Substitutions in a minibinder against a putative pyridoxamine 5'-phosphate oxidase domain protein

The target is the pyridoxamine 5'-phosphate oxidase putative domain-containing protein from Actinomycetota.

Target sequence: MSVPVDLKDLICTIQDFGLVTYLISSGLSGHPHVTHSKFEIIERSLVFNIGKKSTKNIEQNPNCSLLWPPNKSGGYNLIVDGIMEKFEDDAGQWKFHSNSAILHRTAELSSPGAAGNCVPDCKPV

Starting binder: MSEEEMRARFLAYARRRGVRGNNNPPAALWHALKAGVPDVRVDDPELQREVEEVRAFFRRRRQ

Folding the sequences together gives this model.
Amino acid sequence: MSVPVDLKDLICTIQDFGLVTYLISSGLSGHPHVTHSKFEIIERSLVFNIGKKSTKNIEQNPNCSLLWPPNKSGGYNLIVDGIMEKFEDDAGQWKFHSNSAILHRTAELSSPGAAGNCVPDCKPV
Amino acid sequence: MSEEEMRARFLAYARRRGVRGNNNPPAALWHALKAGVPDVRVDDPELQREVEEVRAFFRRRRQ
């Protein structure tokens, strides 16, 4: 289930989710690369320090997605699509420009009582 | 009351209640309520009352 996020409200929403996200990039191979990345908010933009593999991908294809998972199972994920642009001449720093944002909940295999994801052989911790 | 005023009131209140242990951050709750998601609930009785106020606010505006 997806809920759109108005881009004017995105920074406020990101601050509630936190300043660490999963950065998803792909290059000419098409195989996605995922890293768990910290960023700073500078003048309404997200600024990342990005490692070598993600940089290679972004130089080939600037389209990236960001994912914040929910605090707990059943909560909303925040998913933001956008484009990376080099930030200053510093190696490894990139500015993310958001194009769209949504909130998405995982469809729980639910029955009333919230334990519907377990198969019969699941063991309590 | 305008939507911006309702948003500001809701977010300030939800952030003060300390909902960090809930499934959803305050801004996520706001977006879901604005979109008319019917099963937005919280365990905090005080915050749940505010959730119902926001839901009623948007219901009136859709008429």

Every structure and binding effect described here is computed, and none is measured.

The first variant is R15M, in binder helix 1, where the arginine forms a salt bridge with target D16. Predicted affinity is far lower. The binder can no longer be placed with confidence, probably because neutral methionine cannot pair with the aspartate.

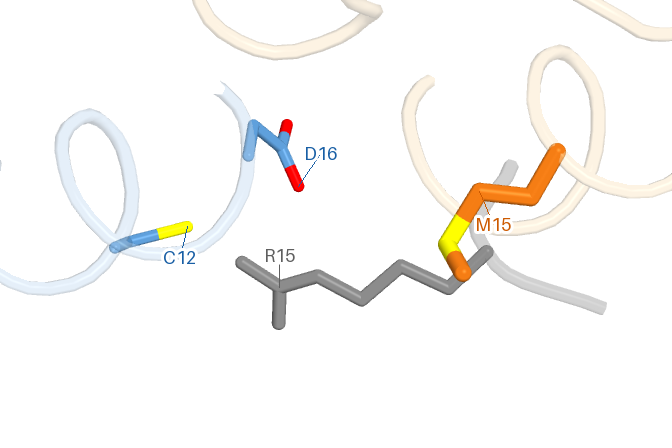
R15M is shown near target C12 and D16, with the old side chain gray, the new one orange and target residues blue. Here and below, any dashes link polar atoms that lie close in one sampled model; some don't hold up in repeat predictions, and the text doesn't count them.

R20Q changes a binder loop arginine that has no consistent contact with the target. Predicted binding is essentially unchanged. Glutamine finds no partner either, so the charge seems to matter little in this setting, and R20 stays.

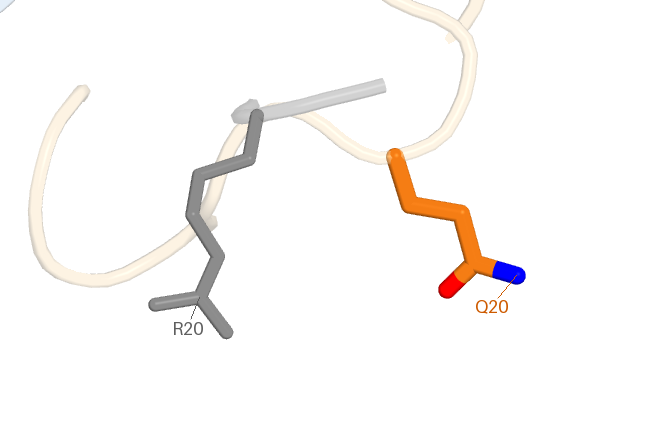
R20Q is shown with the old binder laid onto the new pose and no target residue close enough to draw.

N23H replaces a binder loop asparagine that rests against target K72 and G75. The variant comes out ahead in the prediction and becomes the best design so far. Histidine lies against target K72 and G74 and hydrogen-bonds to the S73 backbone, while binder D39 gains a backbone hydrogen bond to target R105. A flat, polar ring may suit this target loop by offering both surface and a partner for its backbone.

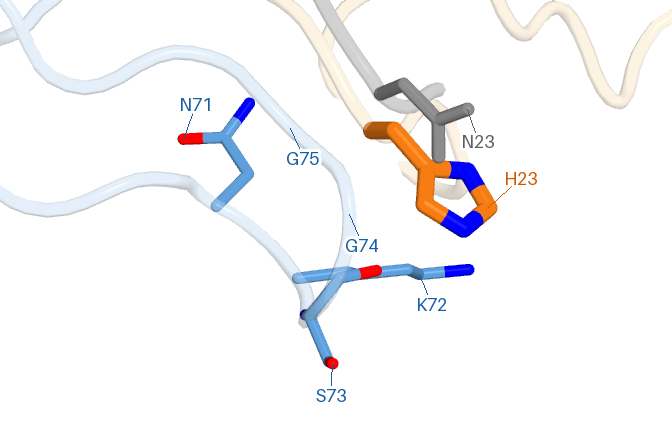
N23H is shown beside target N71, K72, S73, G74 and G75.

With H23 carried forward, D43W replaces a binder loop aspartate that pairs with target K72. This variant is much less likely to bind, by the model. Tryptophan makes no lasting contact, and the backbone bond from binder D39 to target R105 disappears. The likely cost is trading a charge pair for a bulky ring with nowhere to settle.

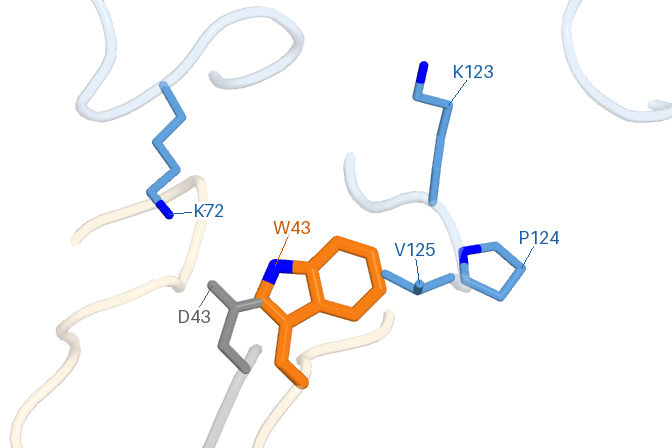
D43W is shown with target K72, K123, P124 and V125.

R15Y/A27R alters the binder arginine paired with target D16 and a helix 2 alanine touching target T13 and D16. The pair is predicted to impair binding. Tyrosine contacts and hydrogen-bonds to D16, and R27 keeps the alanine's contacts while reaching target C12, but binder P25 leaves target N71 and P26 leaves D16. A neutral hydrogen bond may be a poor replacement for the salt bridge, though either substitution could be responsible.

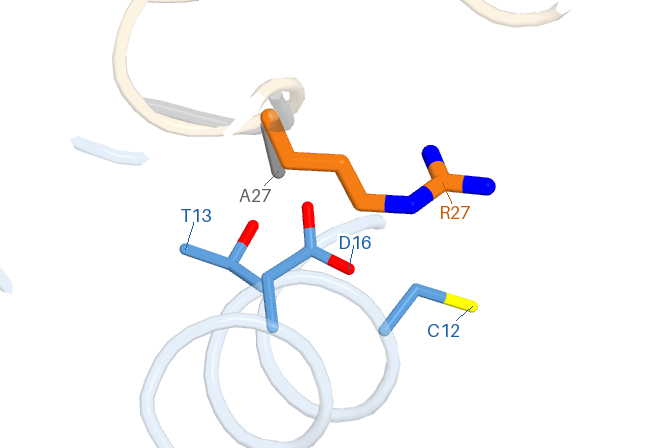
A27R is shown with target C12, T13 and D16.

P26R replaces the proline that opens binder helix 2 and sits against target D16. It comes out far behind in the prediction, with no reliable placement on the target. Although arginine could in principle pair with an aspartate, the proline's compact rigidity probably matters more here.

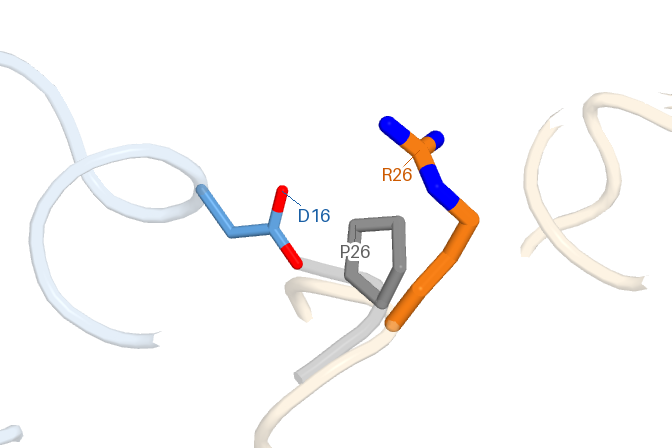
P26R is shown next to target D16.

P25V changes the adjacent binder loop proline, which touches target D16, F17 and N71. Predicted affinity is much lower. Valine retains D16 and F17 but misses N71, and binder H23 and D43 both let go of target K72. These wider losses suggest that the proline holds the loop in shape.

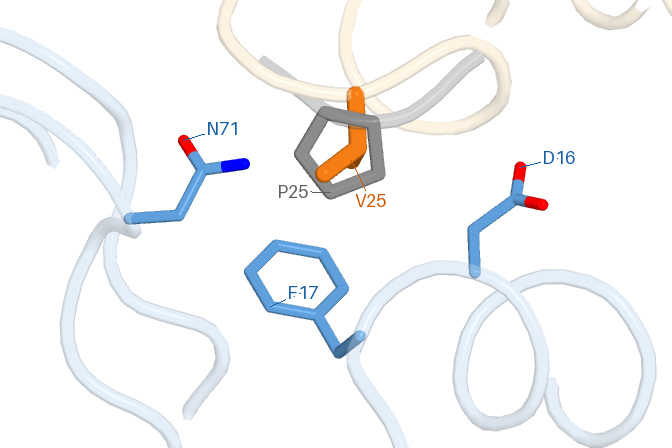
P25V is shown with target D16, F17 and N71.

In N22D/A35F, the binder's loop asparagine has a backbone hydrogen bond to target N71, and its helix 2 alanine grazes target V3. The variant is less likely to bind, by the model. Phenylalanine settles against target V3 and P4, but D22 gives up the N71 bond and only brushes K72. Binder H23 and P25 also lose contacts, so a loosened loop may outweigh the added packing.

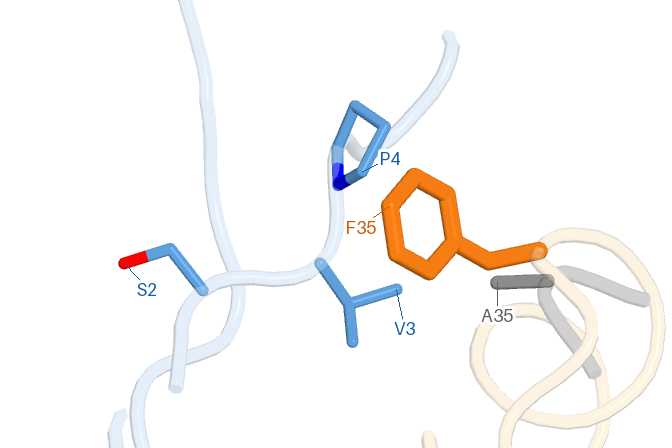
A35F is shown with target S2, V3 and P4.

L11K/H23F changes a binder helix 1 leucine in slight contact with target C12, together with the histidine lying along target K72 to G74. The combination is predicted to impair binding severely. No dependable complex emerges. Phenylalanine cannot make histidine's hydrogen bond and lysine puts charge at a hydrophobic position, so either could contribute.

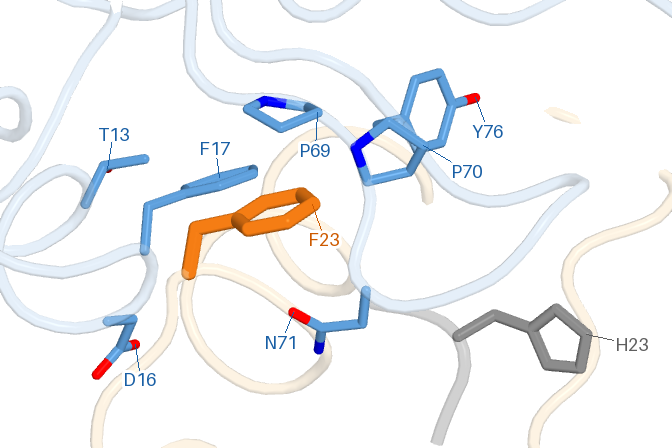
H23F is shown with the variant laid onto the earlier pose, with target residues including D16, F17, N71 and Y76.

R15K/R55P exchanges the binder arginine bridging to target D16 and a helix 3 arginine with no regular target partner. Predicted affinity is far lower. Lysine preserves the salt bridge, yet the binder shifts, H23 slips off target K72 and G74, and N24 loses its bond to the target Y76 backbone. Proline may distort helix 3, although its effect cannot be separated from that of lysine.

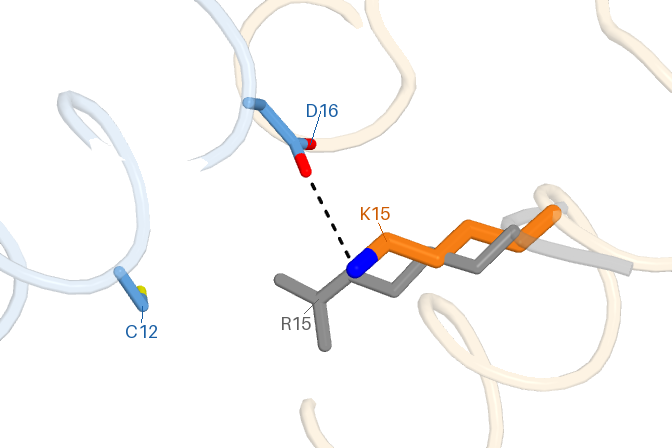
R15K is shown with target C12 and D16.

D39P/V40A alters the binder loop facing target R105, where D39 makes a salt bridge and a backbone hydrogen bond and V40 makes glancing contact. The variant comes out behind in the prediction. P39 only skims target Y76 and R105, while A40 rests on R105 and the binder P38 backbone bonds to both. These gains apparently fail to offset the losses, which include binder N24's bond to Y76 and D43's bridge to target K72.

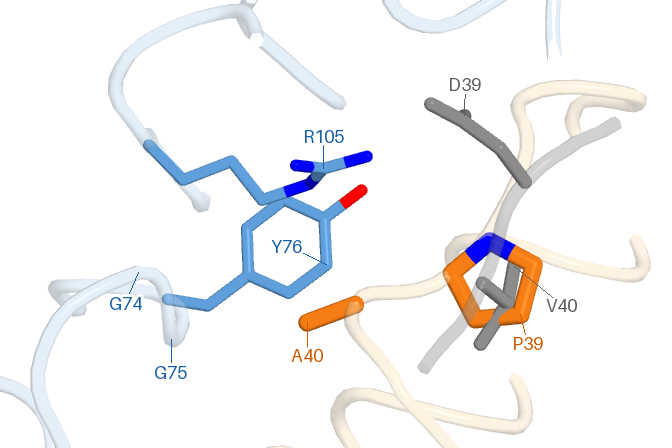
D39P/V40A is shown near target G74, G75, Y76 and R105, with the old binder laid onto the new pose.

G21Y/R55I replaces a binder loop glycine whose backbone bonds to target K72, along with the noncontacting R55. By the model, it is far less likely to bind. The binder docks differently, with tyrosine against target Y76 and I55 still unengaged. The aromatic ring may favor a competing arrangement, but neither substitution is tested alone.

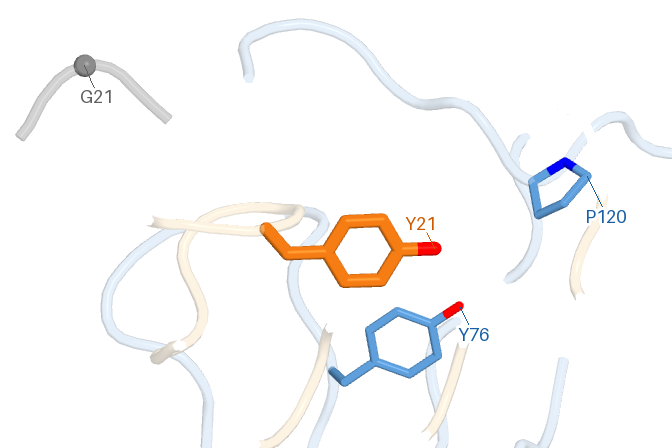
G21Y is shown near target Y76 and P120, with the old binder laid onto the new pose.

D39G/D43G removes the binder loop carboxylates paired with target R105 and K72, respectively. Predicted affinity is lower. The binder shifts, leaving G39 at the edge of target C118 and V119 and G43 in a backbone-to-backbone bond with D121. Lost charge pairing and added flexibility are both plausible causes.

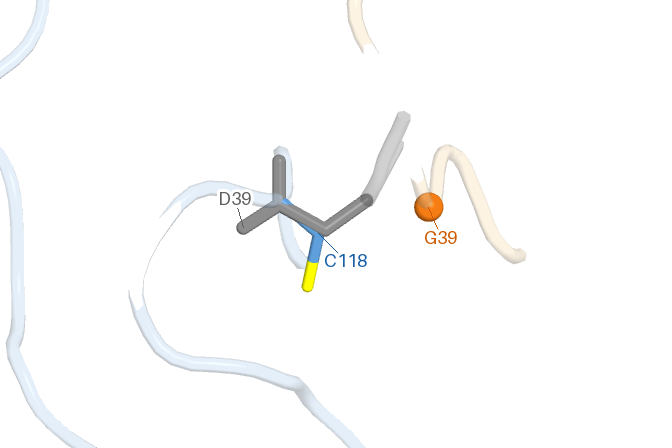
D39G is shown near target C118, with the old binder laid onto the new pose.

L11K alone revisits the binder leucine that lightly touches target C12. It comes out far behind in the prediction. Lysine gains a salt bridge to target D16, but binder H23, P25 and D43 lose contact with target G74, N71 and K72, respectively. Leucine may support the binder's own packing, and its replacement could be enough to account for the L11K/H23F result.

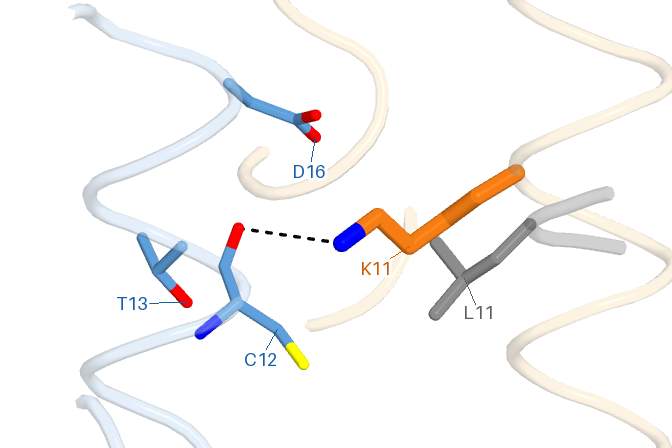
L11K is shown with target C12, T13 and D16.

R15D/H23N reverses the binder charge paired with target D16 and restores asparagine where histidine bonds to target S73. This is predicted to impair binding greatly, and the binder's placement becomes uncertain. Repulsion between the aspartates probably compounds the loss of histidine's earlier benefit.

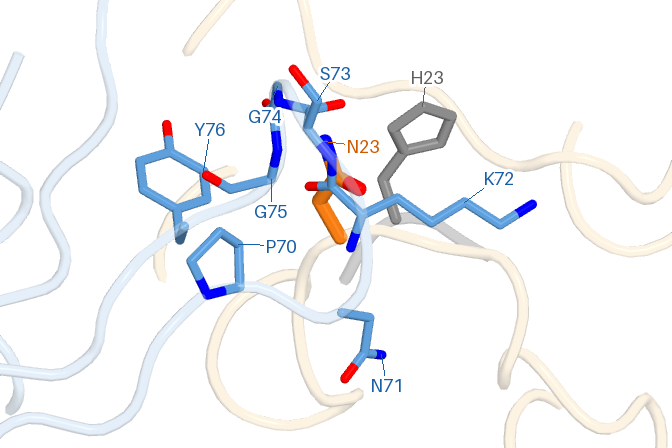
H23N is shown beside target P70 through Y76, with the variant laid onto the earlier pose.

R15V/V37W changes the same partner of target D16 and a binder loop valine that touches target M1. Predicted affinity is much lower, and no trustworthy bound structure results. Given R15M, losing the salt bridge could suffice, so little can be concluded about tryptophan.

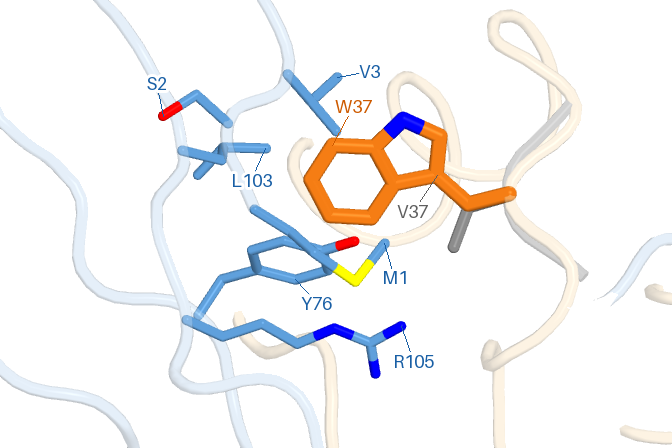
V37W is shown near target M1, S2, V3, Y76, L103 and R105, with the variant laid onto the earlier pose.

G21R/R55E replaces the binder glycine bonded through its backbone to target K72 and reverses the charge at noncontacting position 55. The variant is far more likely to bind, by the model, and becomes the best design so far. R21 keeps the backbone bond, and E55 has no stable target contact. Binder V19 now meets target D16 and R20 hydrogen-bonds to target N71, while binder D39 and D43 lose their salt bridges. The loop around R21 may be better seated, but the substituted residues' own contacts do not explain the gain, and neither can be credited alone.

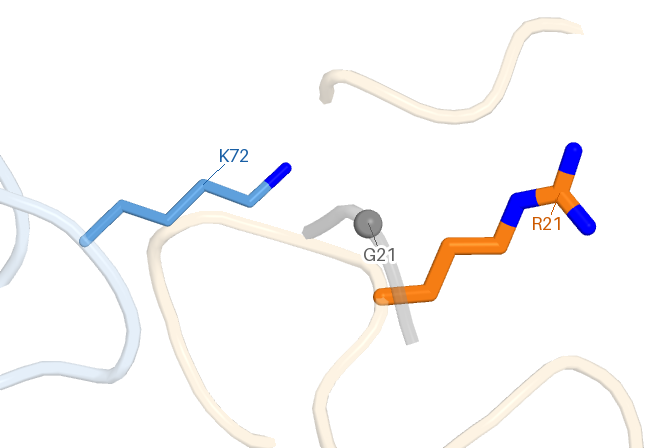
G21R is shown with target K72.

On this background, H23G removes the binder ring that touches target K72 and G74 and bonds to the S73 backbone. Predicted affinity is lower. Glycine keeps a backbone bond to target N71, but binder V19 and R20 lose their hydrogen bonds to it, suggesting that histidine also steadies its neighbors.

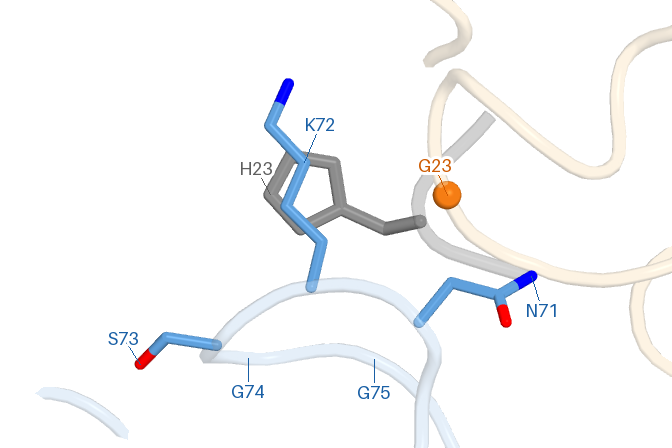
H23G is shown with target N71 through G75.

V19G/H23G combines that substitution with removal of the binder loop valine that rests on target D16 and bonds through its backbone to N71. The variant comes out far behind the best design so far in the prediction. G19 disengages, G23 only grazes target N71 and K72, and binder N24 and P25 lose packing. The drop exceeds that of H23G alone, so valine probably contributes contact or stiffness.

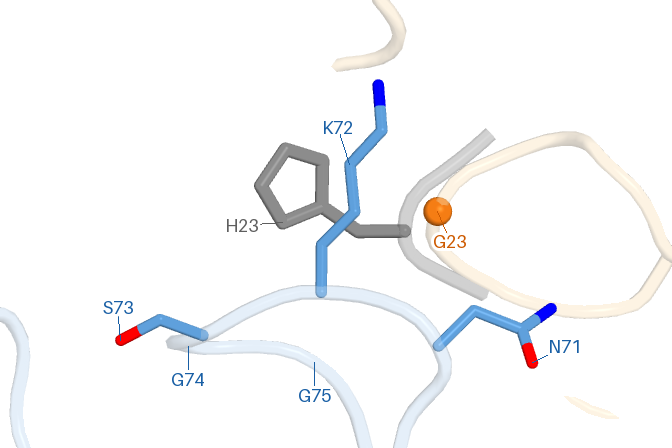
H23G, within V19G/H23G, is shown with target N71 through G75.

The best design overall carries G21R/N23H/R55E. Its predicted affinity is far higher than that of the starting binder, and its interface is modelled with confidence.

Final binder: MSEEEMRARFLAYARRRGVRRNHNPPAALWHALKAGVPDVRVDDPELQREVEEVEAFFRRRRQ

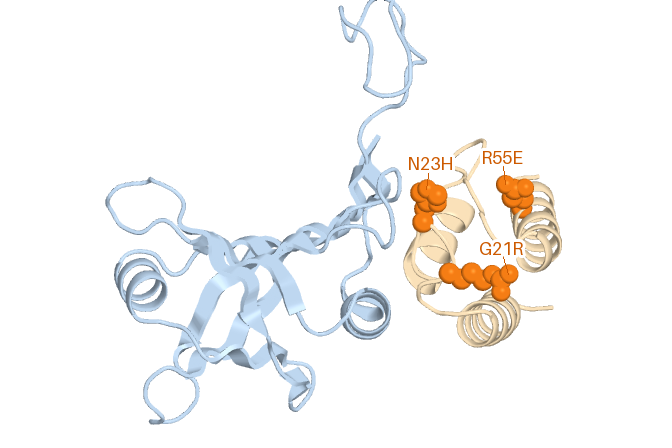
The final complex is shown with the target pale blue, the binder pale orange and side chains that differ from the start as orange spheres.

The predictions favor a binder that surrounds target D16 and follows the target loop from N71 to Y76. Around D16, they favor arginine at binder position 15 for charge pairing, valine at 19 for packing, and prolines at 25 and 26, probably for shape. Binder residues 19 to 24 hold the target loop largely through hydrogen bonds involving backbone atoms, with the polar ring of histidine preferred at 23. Arginine at 21 and glutamate at 55 are favored as a pair. Binder R7 pairs with target D9, and binder A28 and H31 together cover target V5, F17 and L103, though these positions are untested.

The predictions disfavor removing the positive charge at binder position 15, placing lysine at 11 or tryptophan at 43, and trimming 19 and 23 to glycine. An added salt bridge or aromatic contact is not expected to help when the binder's central loop loses part of its hold on the target in exchange.